# Side-chain changes in a nanobody against a sigma factor

The target is an RNA polymerase sigma factor of the Sigma-70 family from Bacillota, possibly just one domain of it.

Target sequence: MTAKDYLNRPFILNNKINDKLIKLECYKELSTSVSSPSFEEKFSGTRNLEPPFVRYLGKISDLEEEIKADYEQLEDMKKEIDAEIDKLEDPYEQLILRYRYLMFMPMNQIATKVHYTLRWTQRIHNRAIENFERVHPSSP

Starting nanobody, numbered sequentially along the chain: EVQLVESGGGVVQPGGSLRLSCVASRIDFSNNAMAWYRQTPGNQRDWLATIFNNGITIYADSVKGRFTVSRDNAKNTVYLQMNSLRPEDTALYYCRDMNYFYWGQGTLVTVSS

Backbone model:
């Protein structure tokens, strides 16, 4: 695992959480909807007496629990990475890695925040990645 | 500097209600999930509820139906409406930013006769 792959783990997990939030919204809407009866739904209904909202309550509950667990994992992951960033000597390298990988900020916004050009910010970022790899050769 | 400031704690009788507030500063509030936790002495902080930037909410089983979380993005504020309070709800209540995982200082809620 490269240093970039390691540092990108919170972003990947955050995307998975967002996907689950979309699914959760869908299930909550379905649990309150009265869908038009279909031939398949009527046939299935004679063998399944549960109302539509009961069918989705278990799915909603499971998904809420998953999202909660994912946020706990995200927190642990960000704390781990923050502690590894702290090992860098240069405060600007630390700051840029935090903005990029813990706050999910694009490089042009980071450049504005640190009052550097985009090109110079990208150079510091690349140096930060190299120094991160050197301090943590077994971690990524 | 990021600040989360909770308020609205106090002493209330069993069965009573309280509304807690948390004002956030210097974070991108409208794009953050916000959460409430509580802590009793000698224990870890317990998660209670989360409200996401799109308004979806999730709750711990222990508070479902009694507590309601809401947000006002114009005021950078998250709220916790607590109803039907019980003595076991006595705790220090914290709000939390779920992007950067900062904590507030907490507000004390005491439920006693």
């Amino acid at each position: 695992m490269t240093a970039k792959d390691y540092l990108n783990r919170p972003f990947i997990l955050n995307n998975k959480i967002n996907d689950k939030l979309i699914k959760l919204e869908c299930y909550k809407e379905l649990s309150t909807s009265v869908s038009s009866p279909s031939f398949e739904e009527k046939f299935s209904g004679t063998r399944n007496l549960e109302p539509p909202f009961v069918r989705y309550l278990g799915k909603i509950s499971d998904l809420e629990e998953e999202i909660k667990a994912d946020y706990e994992q995200l927190e642990d992951m960000k704390k781990e990475i923050d502690a590894e960033i702290d090992k860098l000597e240069d405060p600007y390298e630390q700051l840029i890695l935090r903005y990029r990988y813990l706050m999910f900020m694009p490089m042009n916004q980071i450049a504005t925040k640190v009052h550097y050009t985009l090109r110079w910010t990208q150079r510091i970022h690349n140096r930060a990645i190299e120094n991160f790899e050197r301090v943590h050769p077994s971690s990524p | 500097e990021v600040q989360l400031v909770e308020s609205g704690g106090g002493v209330v009788q069993p069965g009573g209600s309280l509304r807690l507030s948390c004002v956030a500063s210097r974070i991108d509030f409208s794009n953050n999930a916000m959460a409430w936790y509580r802590q009793t002495p000698g224990n870890q902080r317990d998660w209670l509820a989360t409200i996401f930037n799109n308004g979806i909410t999730i709750y711990a089983d222990s508070v479902k139906g009694r507590f309601t979380v809401s947000r006002d993005n114009a005021k950078n504020t998250v709220y916790l409406q607590m109803n039907s309070l019980r003595p076991e709800d006595t705790a220090l209540y914290y709000c939390r930013d779920m992007n950067y995982f900062y904590w507030g200082q907490g507000t004390l809620v005491t439920v006693s006769s």

Nothing here comes from measurement; structures and outcomes alike are predicted.

## Arginine 96 to glutamine

The nanobody's Arg96, in CDR3, forms a salt bridge with target Glu75 while lying near the like-charged Lys79. With glutamine in its place, the mutant badly underperforms in silico and has no reliable pose. Losing the bridge probably costs more than relieving the repulsion gains, and the starting design remains the incumbent.

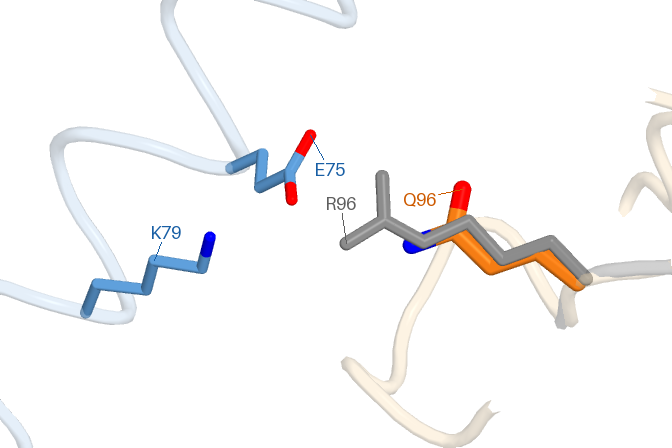
Arginine 96 (gray) to glutamine (orange), laid onto the incumbent's pose, with target Glu75 and Lys79 in blue. Throughout, dashed lines are the polar contacts of just the one model drawn; the text follows the consensus of the predictions, so the two can differ.

## Phenylalanine 52 to isoleucine, phenylalanine 101 to tryptophan

Phe52 in CDR2 rests against target Leu21, Ile67 and Tyr71, and Phe101 in CDR3 against Leu74, Glu75 and Lys78. Changing them to isoleucine and tryptophan is predicted to be very harmful. No convincing complex emerges; a gap at 52, crowding at 101 or both could be responsible.

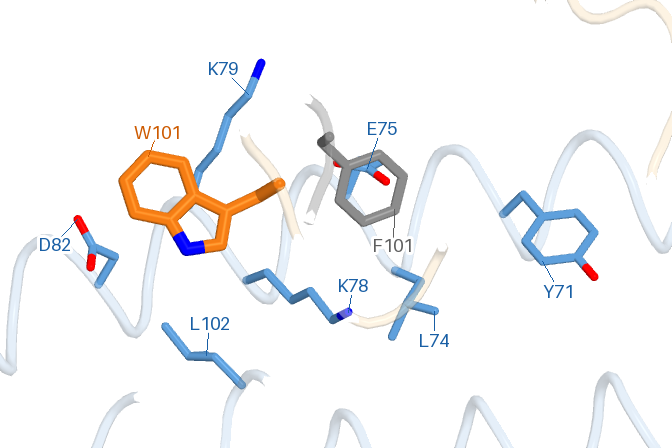
Phenylalanine 101 to tryptophan, with target Tyr71, Leu74, Glu75 and Lys78.

## Phenylalanine 101 to isoleucine

Here only the binder's Phe101 changes, its ring on target Leu74, Glu75 and Lys78 giving way to isoleucine. The modelled interaction gets much weaker, and the pose becomes uncertain. Hydrophobicity alone seems insufficient, perhaps because a short, branched chain cannot cover the helix as the ring does.

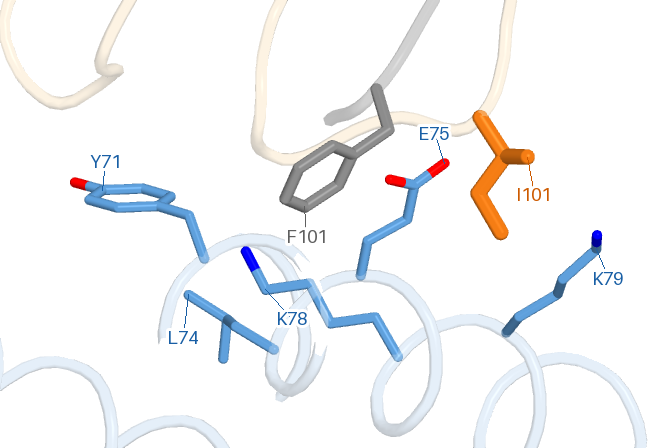
Phenylalanine 101 to isoleucine, shown with target Leu74, Glu75 and Lys78.

## Threonine 57 to valine, isoleucine 58 to methionine

In CDR2, Thr57 has a backbone hydrogen bond to target Lys28, and Ile58 touches Glu64. With valine and methionine there, the mutant comes out far ahead in the prediction and becomes the incumbent.

Met58 reaches target Ile67 and Lys68 as well as Glu64, while Val57 only grazes Lys28. Elsewhere, binder Ile56 picks up target Lys28 and binder Phe101 picks up target Tyr71, although framework Lys64 loses its salt bridge to target Glu64. Broader packing, helped by methionine's reach, plausibly outweighs the lost polar contacts, but neither change is tested alone.

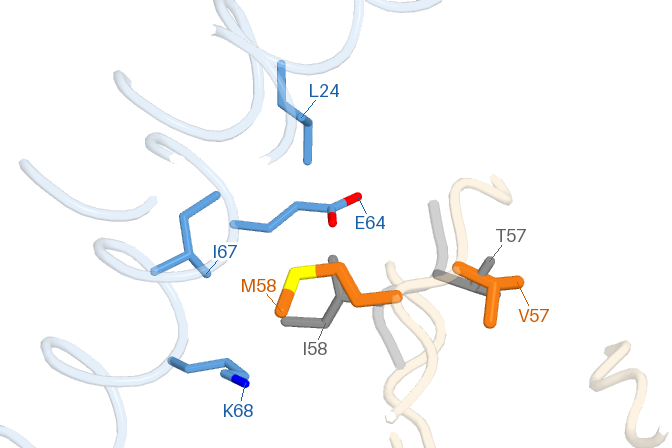
Isoleucine 58 to methionine and threonine 57 to valine, with target Leu24, Glu64, Ile67 and Lys68.

## Asparagine 54 to lysine, tyrosine 100 to leucine

Asn54 in CDR2, which brushes target Leu21 and Glu25, becomes lysine, and Tyr100 in CDR3, which leans on target Met103, becomes leucine. This mutant underperforms in silico and is dropped. Leu100 still meets Met103, whereas Lys54 finds no lasting partner, not even the acidic Glu25. The contacts leave the cause unclear.

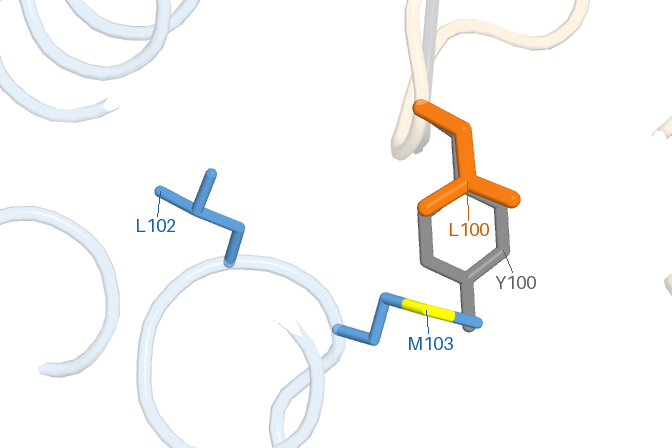
Tyrosine 100 to leucine, with target Leu102 and Met103.

## Methionine 58 to histidine, asparagine 99 to valine

Histidine replaces the binder's Met58, which spans target Glu64, Ile67 and Lys68, and valine replaces CDR3's Asn99, which has a backbone hydrogen bond to target Lys78. The prediction puts the pair far behind, without a trustworthy pose. A rigid, polar ring may fit poorly at 58, or branching at 99 may disturb the loop.

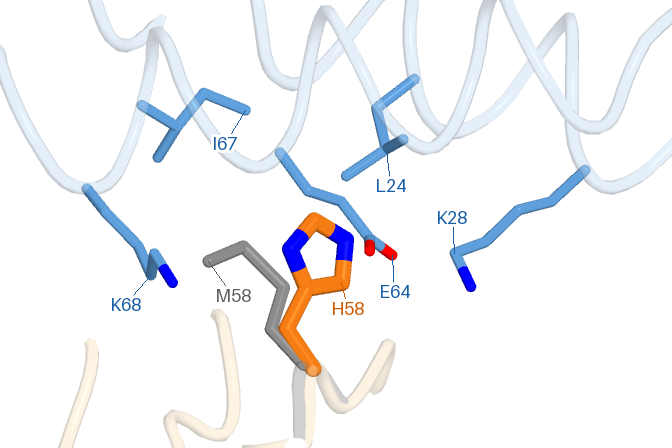
Methionine 58 to histidine, overlaid on the incumbent's pose, with target Glu64, Ile67 and Lys68.

## Arginine 96 to methionine, phenylalanine 101 to tyrosine

Binder Arg96, paired with target Glu75, becomes methionine, while Phe101, lying on target Tyr71, Leu74, Glu75 and Lys78, becomes tyrosine. The result is a far weaker modelled interaction with no settled geometry. Removing the charge at 96 echoes the glutamine mutant, though the new hydroxyl at 101 may also contribute.

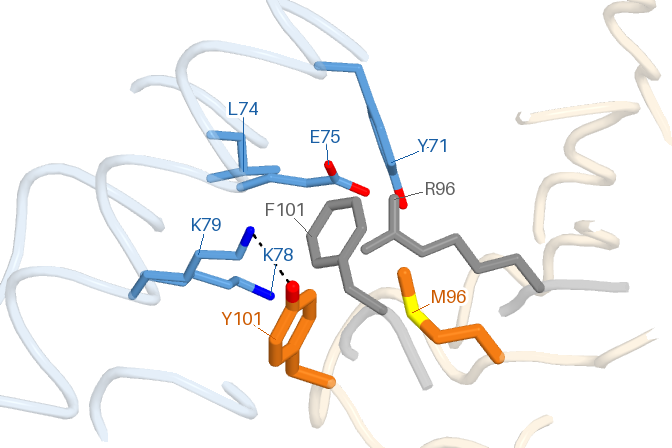
Phenylalanine 101 to tyrosine and arginine 96 to methionine, with target Tyr71, Glu75 and Lys78.

## Phenylalanine 101 to arginine

Arginine takes the place of the binder's Phe101 along the target helix from Tyr71 to Lys78. The change is predicted to be harmful. The nanobody adopts a different pose, with Arg101 forming a salt bridge to target Glu25. That bridge apparently fails to make up for the original arrangement.

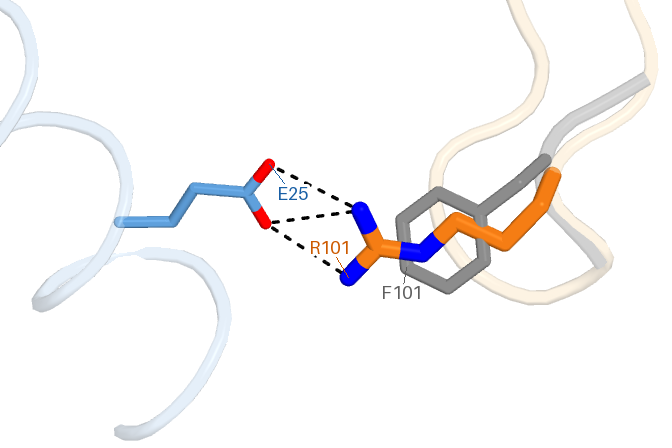
Phenylalanine 101 to arginine, with the incumbent laid onto the new pose and target Glu25 drawn.

## Alanine 33 to tyrosine, phenylalanine 101 to tyrosine

Ala33 in CDR1 just reaches target Tyr71, which the binder's Phe101 also contacts along with Leu74, Glu75 and Lys78. With tyrosine at both positions, the mutant underperforms heavily in silico and cannot be placed with confidence. Extra bulk around Tyr71 is one possible cause, and burying a hydroxyl at 101 is another.

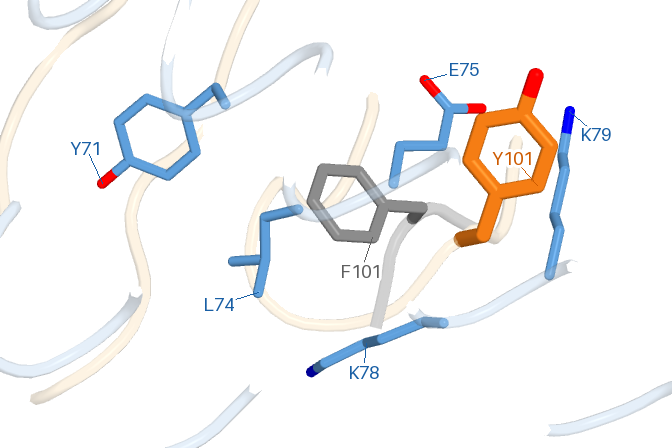
Phenylalanine 101 to tyrosine, superposed on the incumbent's pose, with target Tyr71, Leu74, Glu75 and Lys78.

## Phenylalanine 101 to methionine

The binder's Phe101 ring, against target Tyr71, Leu74, Glu75 and Lys78, is exchanged for methionine. This mutant comes out far behind in the prediction, with no dependable pose. As with isoleucine, a nonpolar chain seems a poor substitute for a flat, rigid face.

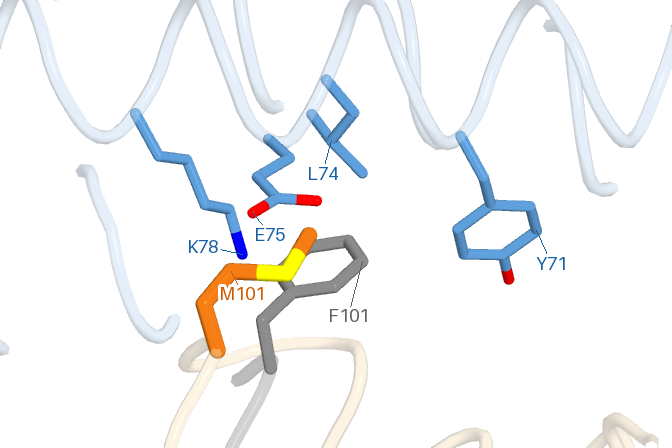
Phenylalanine 101 to methionine, with target Tyr71, Leu74, Glu75 and Lys78.

## Methionine 58 to glutamine, phenylalanine 101 to arginine

Binder Met58 covers the target helix from Glu64 to Lys68, and Phe101 continues from Tyr71 to Lys78. When they become glutamine and arginine, the modelled interaction weakens sharply and no clear pose remains. Arginine alone at 101 does less damage, which suggests that a polar amide at 58 adds its own cost.

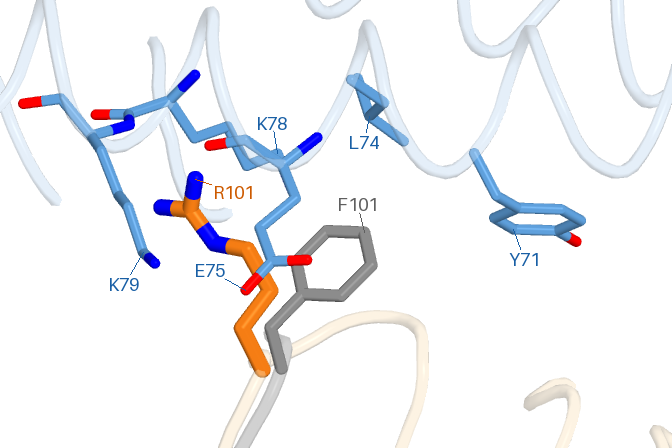
Phenylalanine 101 to arginine, laid onto the incumbent's pose, with target Tyr71, Leu74, Glu75 and Lys78.

## Alanine 33 to isoleucine

The binder's Ala33, in marginal contact with target Tyr71, grows to isoleucine. This is predicted to be very harmful. Ile33 touches Tyr71 just as lightly, and binder Phe101 loses its packing against that residue. The larger side chain probably unsettles its surroundings while adding nothing useful.

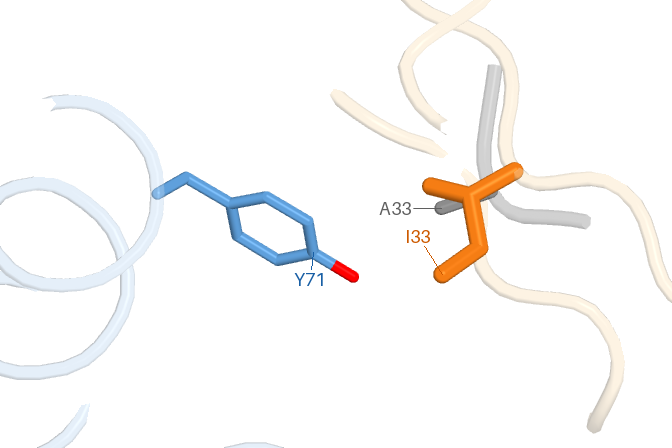
Alanine 33 to isoleucine, with target Tyr71.

## Isoleucine 56 to leucine, methionine 58 to leucine

Leucine replaces both CDR2's Ile56, which sits on target Leu24, Glu25 and Lys28, and Met58, which sits on Glu64, Ile67 and Lys68. The mutant falls behind the incumbent in the prediction. Leu56 lets go of Glu25, and Leu58 keeps only Glu64. Since both positions stay nonpolar, shape and reach are the likely issue.

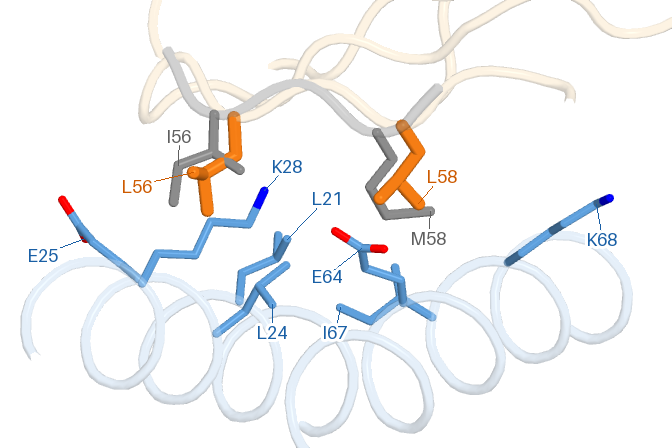
Isoleucine 56 and methionine 58 to leucine, with target Leu24, Glu25, Lys28, Glu64, Ile67 and Lys68.

## Asparagine 99 to phenylalanine

Binder Asn99, whose contact is a backbone hydrogen bond to target Lys78, changes to phenylalanine. The mutant outperforms the incumbent in silico and replaces it.

The hydrogen bond survives, and the ring now lies against target Met103 and Phe104, where a helix gives way to a loop. The gain belongs to this single change, most likely because it covers additional nonpolar surface without giving up an existing interaction.

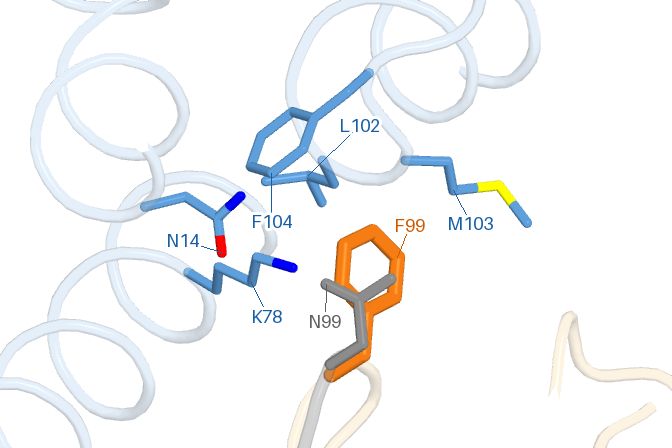
Asparagine 99 to phenylalanine, with target Lys78, Met103 and Phe104.

## Phenylalanine 99 to tyrosine, phenylalanine 101 to methionine

The binder's new Phe99, on target Met103 and Phe104, becomes tyrosine, and Phe101, on Tyr71, Leu74, Glu75 and Lys78, becomes methionine. The modelled interaction gets much weaker. Tyr99 keeps the backbone bond and Phe104 but trades Met103 for target Asn14, while Met101 misses Lys78. Methionine's earlier showing makes it the likelier culprit, without clearing the tyrosine.

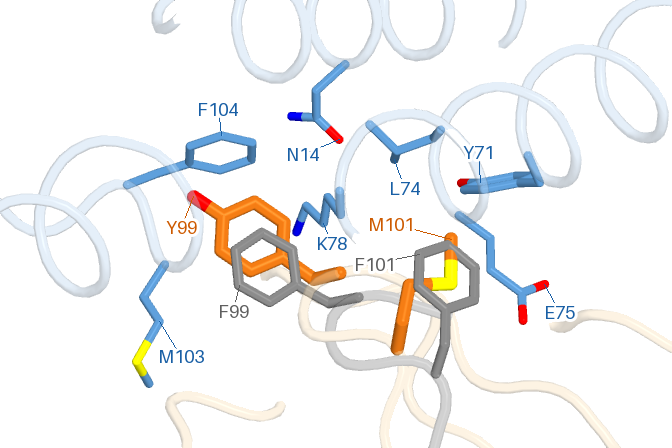
Phenylalanine 101 to methionine and phenylalanine 99 to tyrosine, with target Asn14, Tyr71, Lys78, Met103 and Phe104.

## Phenylalanine 52 to leucine, phenylalanine 101 to glutamine

Leucine replaces binder Phe52 at target Leu21, Ile67 and Tyr71, and glutamine replaces Phe101 along the stretch from Tyr71 to Lys78. In silico, the pair underperforms by a wide margin and yields no credible pose. Taking both rings away from Tyr71 presumably hollows out the middle of the interface.

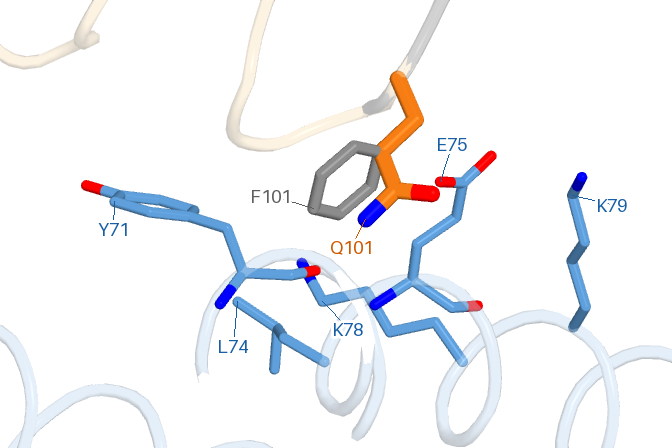
Phenylalanine 101 to glutamine, overlaid on the incumbent's pose, with target Tyr71, Leu74, Glu75 and Lys78.

## Arginine 96 to lysine, tyrosine 100 to leucine

Binder Arg96, bridging to target Glu75 but close to Lys79, becomes lysine, and Tyr100, against target Met103, becomes leucine. Together the changes are predicted to be helpful, and both pass into the incumbent.

Lys96 keeps the salt bridge without the close approach to Lys79, while Leu100 only skims target Lys78, Leu102 and Met103. Reduced repulsion is an attractive explanation, especially as Leu100 also appears in an earlier losing pair, but neither change is isolated.

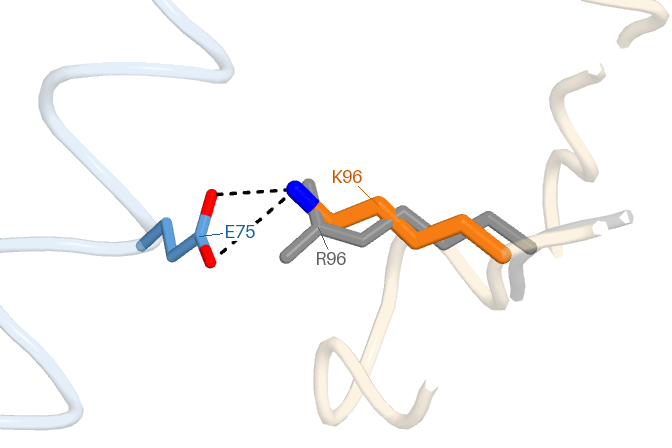
Arginine 96 to lysine, with target Glu75.

## Phenylalanine 52 to isoleucine, phenylalanine 101 to glycine

Binder Phe52, touching target Leu21, Ile67 and Tyr71, becomes isoleucine, and Phe101, touching Tyr71, Leu74, Glu75 and Lys78, becomes glycine. The mutant lands far behind in the prediction, with its placement unresolved. Glycine removes the side chain and may loosen CDR3, on top of whatever the smaller residue at 52 costs.

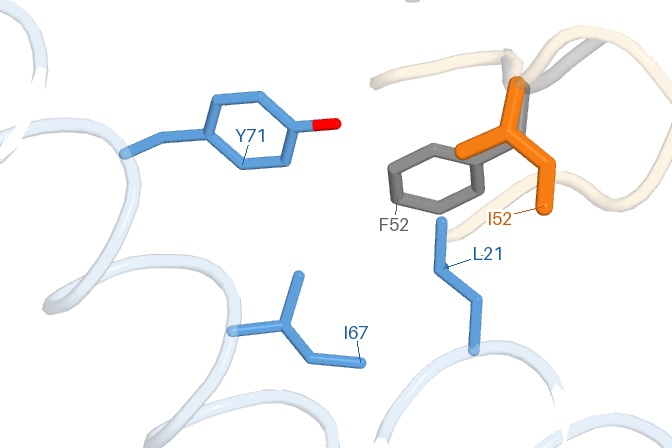
Phenylalanine 52 to isoleucine, superposed on the incumbent's pose, with target Leu21, Ile67 and Tyr71.

## The final design and what the predictions favor

The best design carries threonine 57 to valine, isoleucine 58 to methionine, arginine 96 to lysine, asparagine 99 to phenylalanine and tyrosine 100 to leucine. It far outperforms the starting nanobody in silico, and its interface is modelled with confidence.

Final sequence: EVQLVESGGGVVQPGGSLRLSCVASRIDFSNNAMAWYRQTPGNQRDWLATIFNNGIVMYADSVKGRFTVSRDNAKNTVYLQMNSLRPEDTALYYCKDMFLFYWGQGTLVTVSS

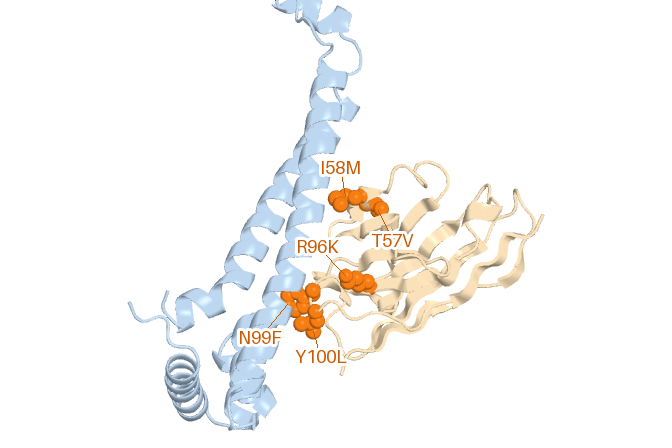
The whole final complex, with the target pale blue, the binder pale orange and the side chains that differ from the start as orange spheres.

The predictions favor a binder that lays well-fitted nonpolar side chains along the target helix from Glu64 to Lys78. The clearest preference is phenylalanine at binder position 101, where every replacement tried, alone or paired, comes out behind. Binder Phe52 and Met98 join it around target Tyr71, and framework Trp47 rests on Lys68. Their importance is less certain, since Phe52 only changes alongside Phe101 and the others never change.

On either side, the predictions favor CDR2 with isoleucine at 56 and the valine and methionine pair at 57 and 58, and CDR3 with phenylalanine at 99 to reach target Met103 and Phe104. They also favor a positive charge at 96 opposite target Glu75, best supplied here by lysine in company with Leu100.

What they disfavor is a neutral residue at 96, added bulk at 33, and polar or branched side chains at 58, though the evidence at 58 comes from paired changes. Even swaps that keep a position nonpolar can weaken the modelled interaction, so shape appears to matter alongside chemistry.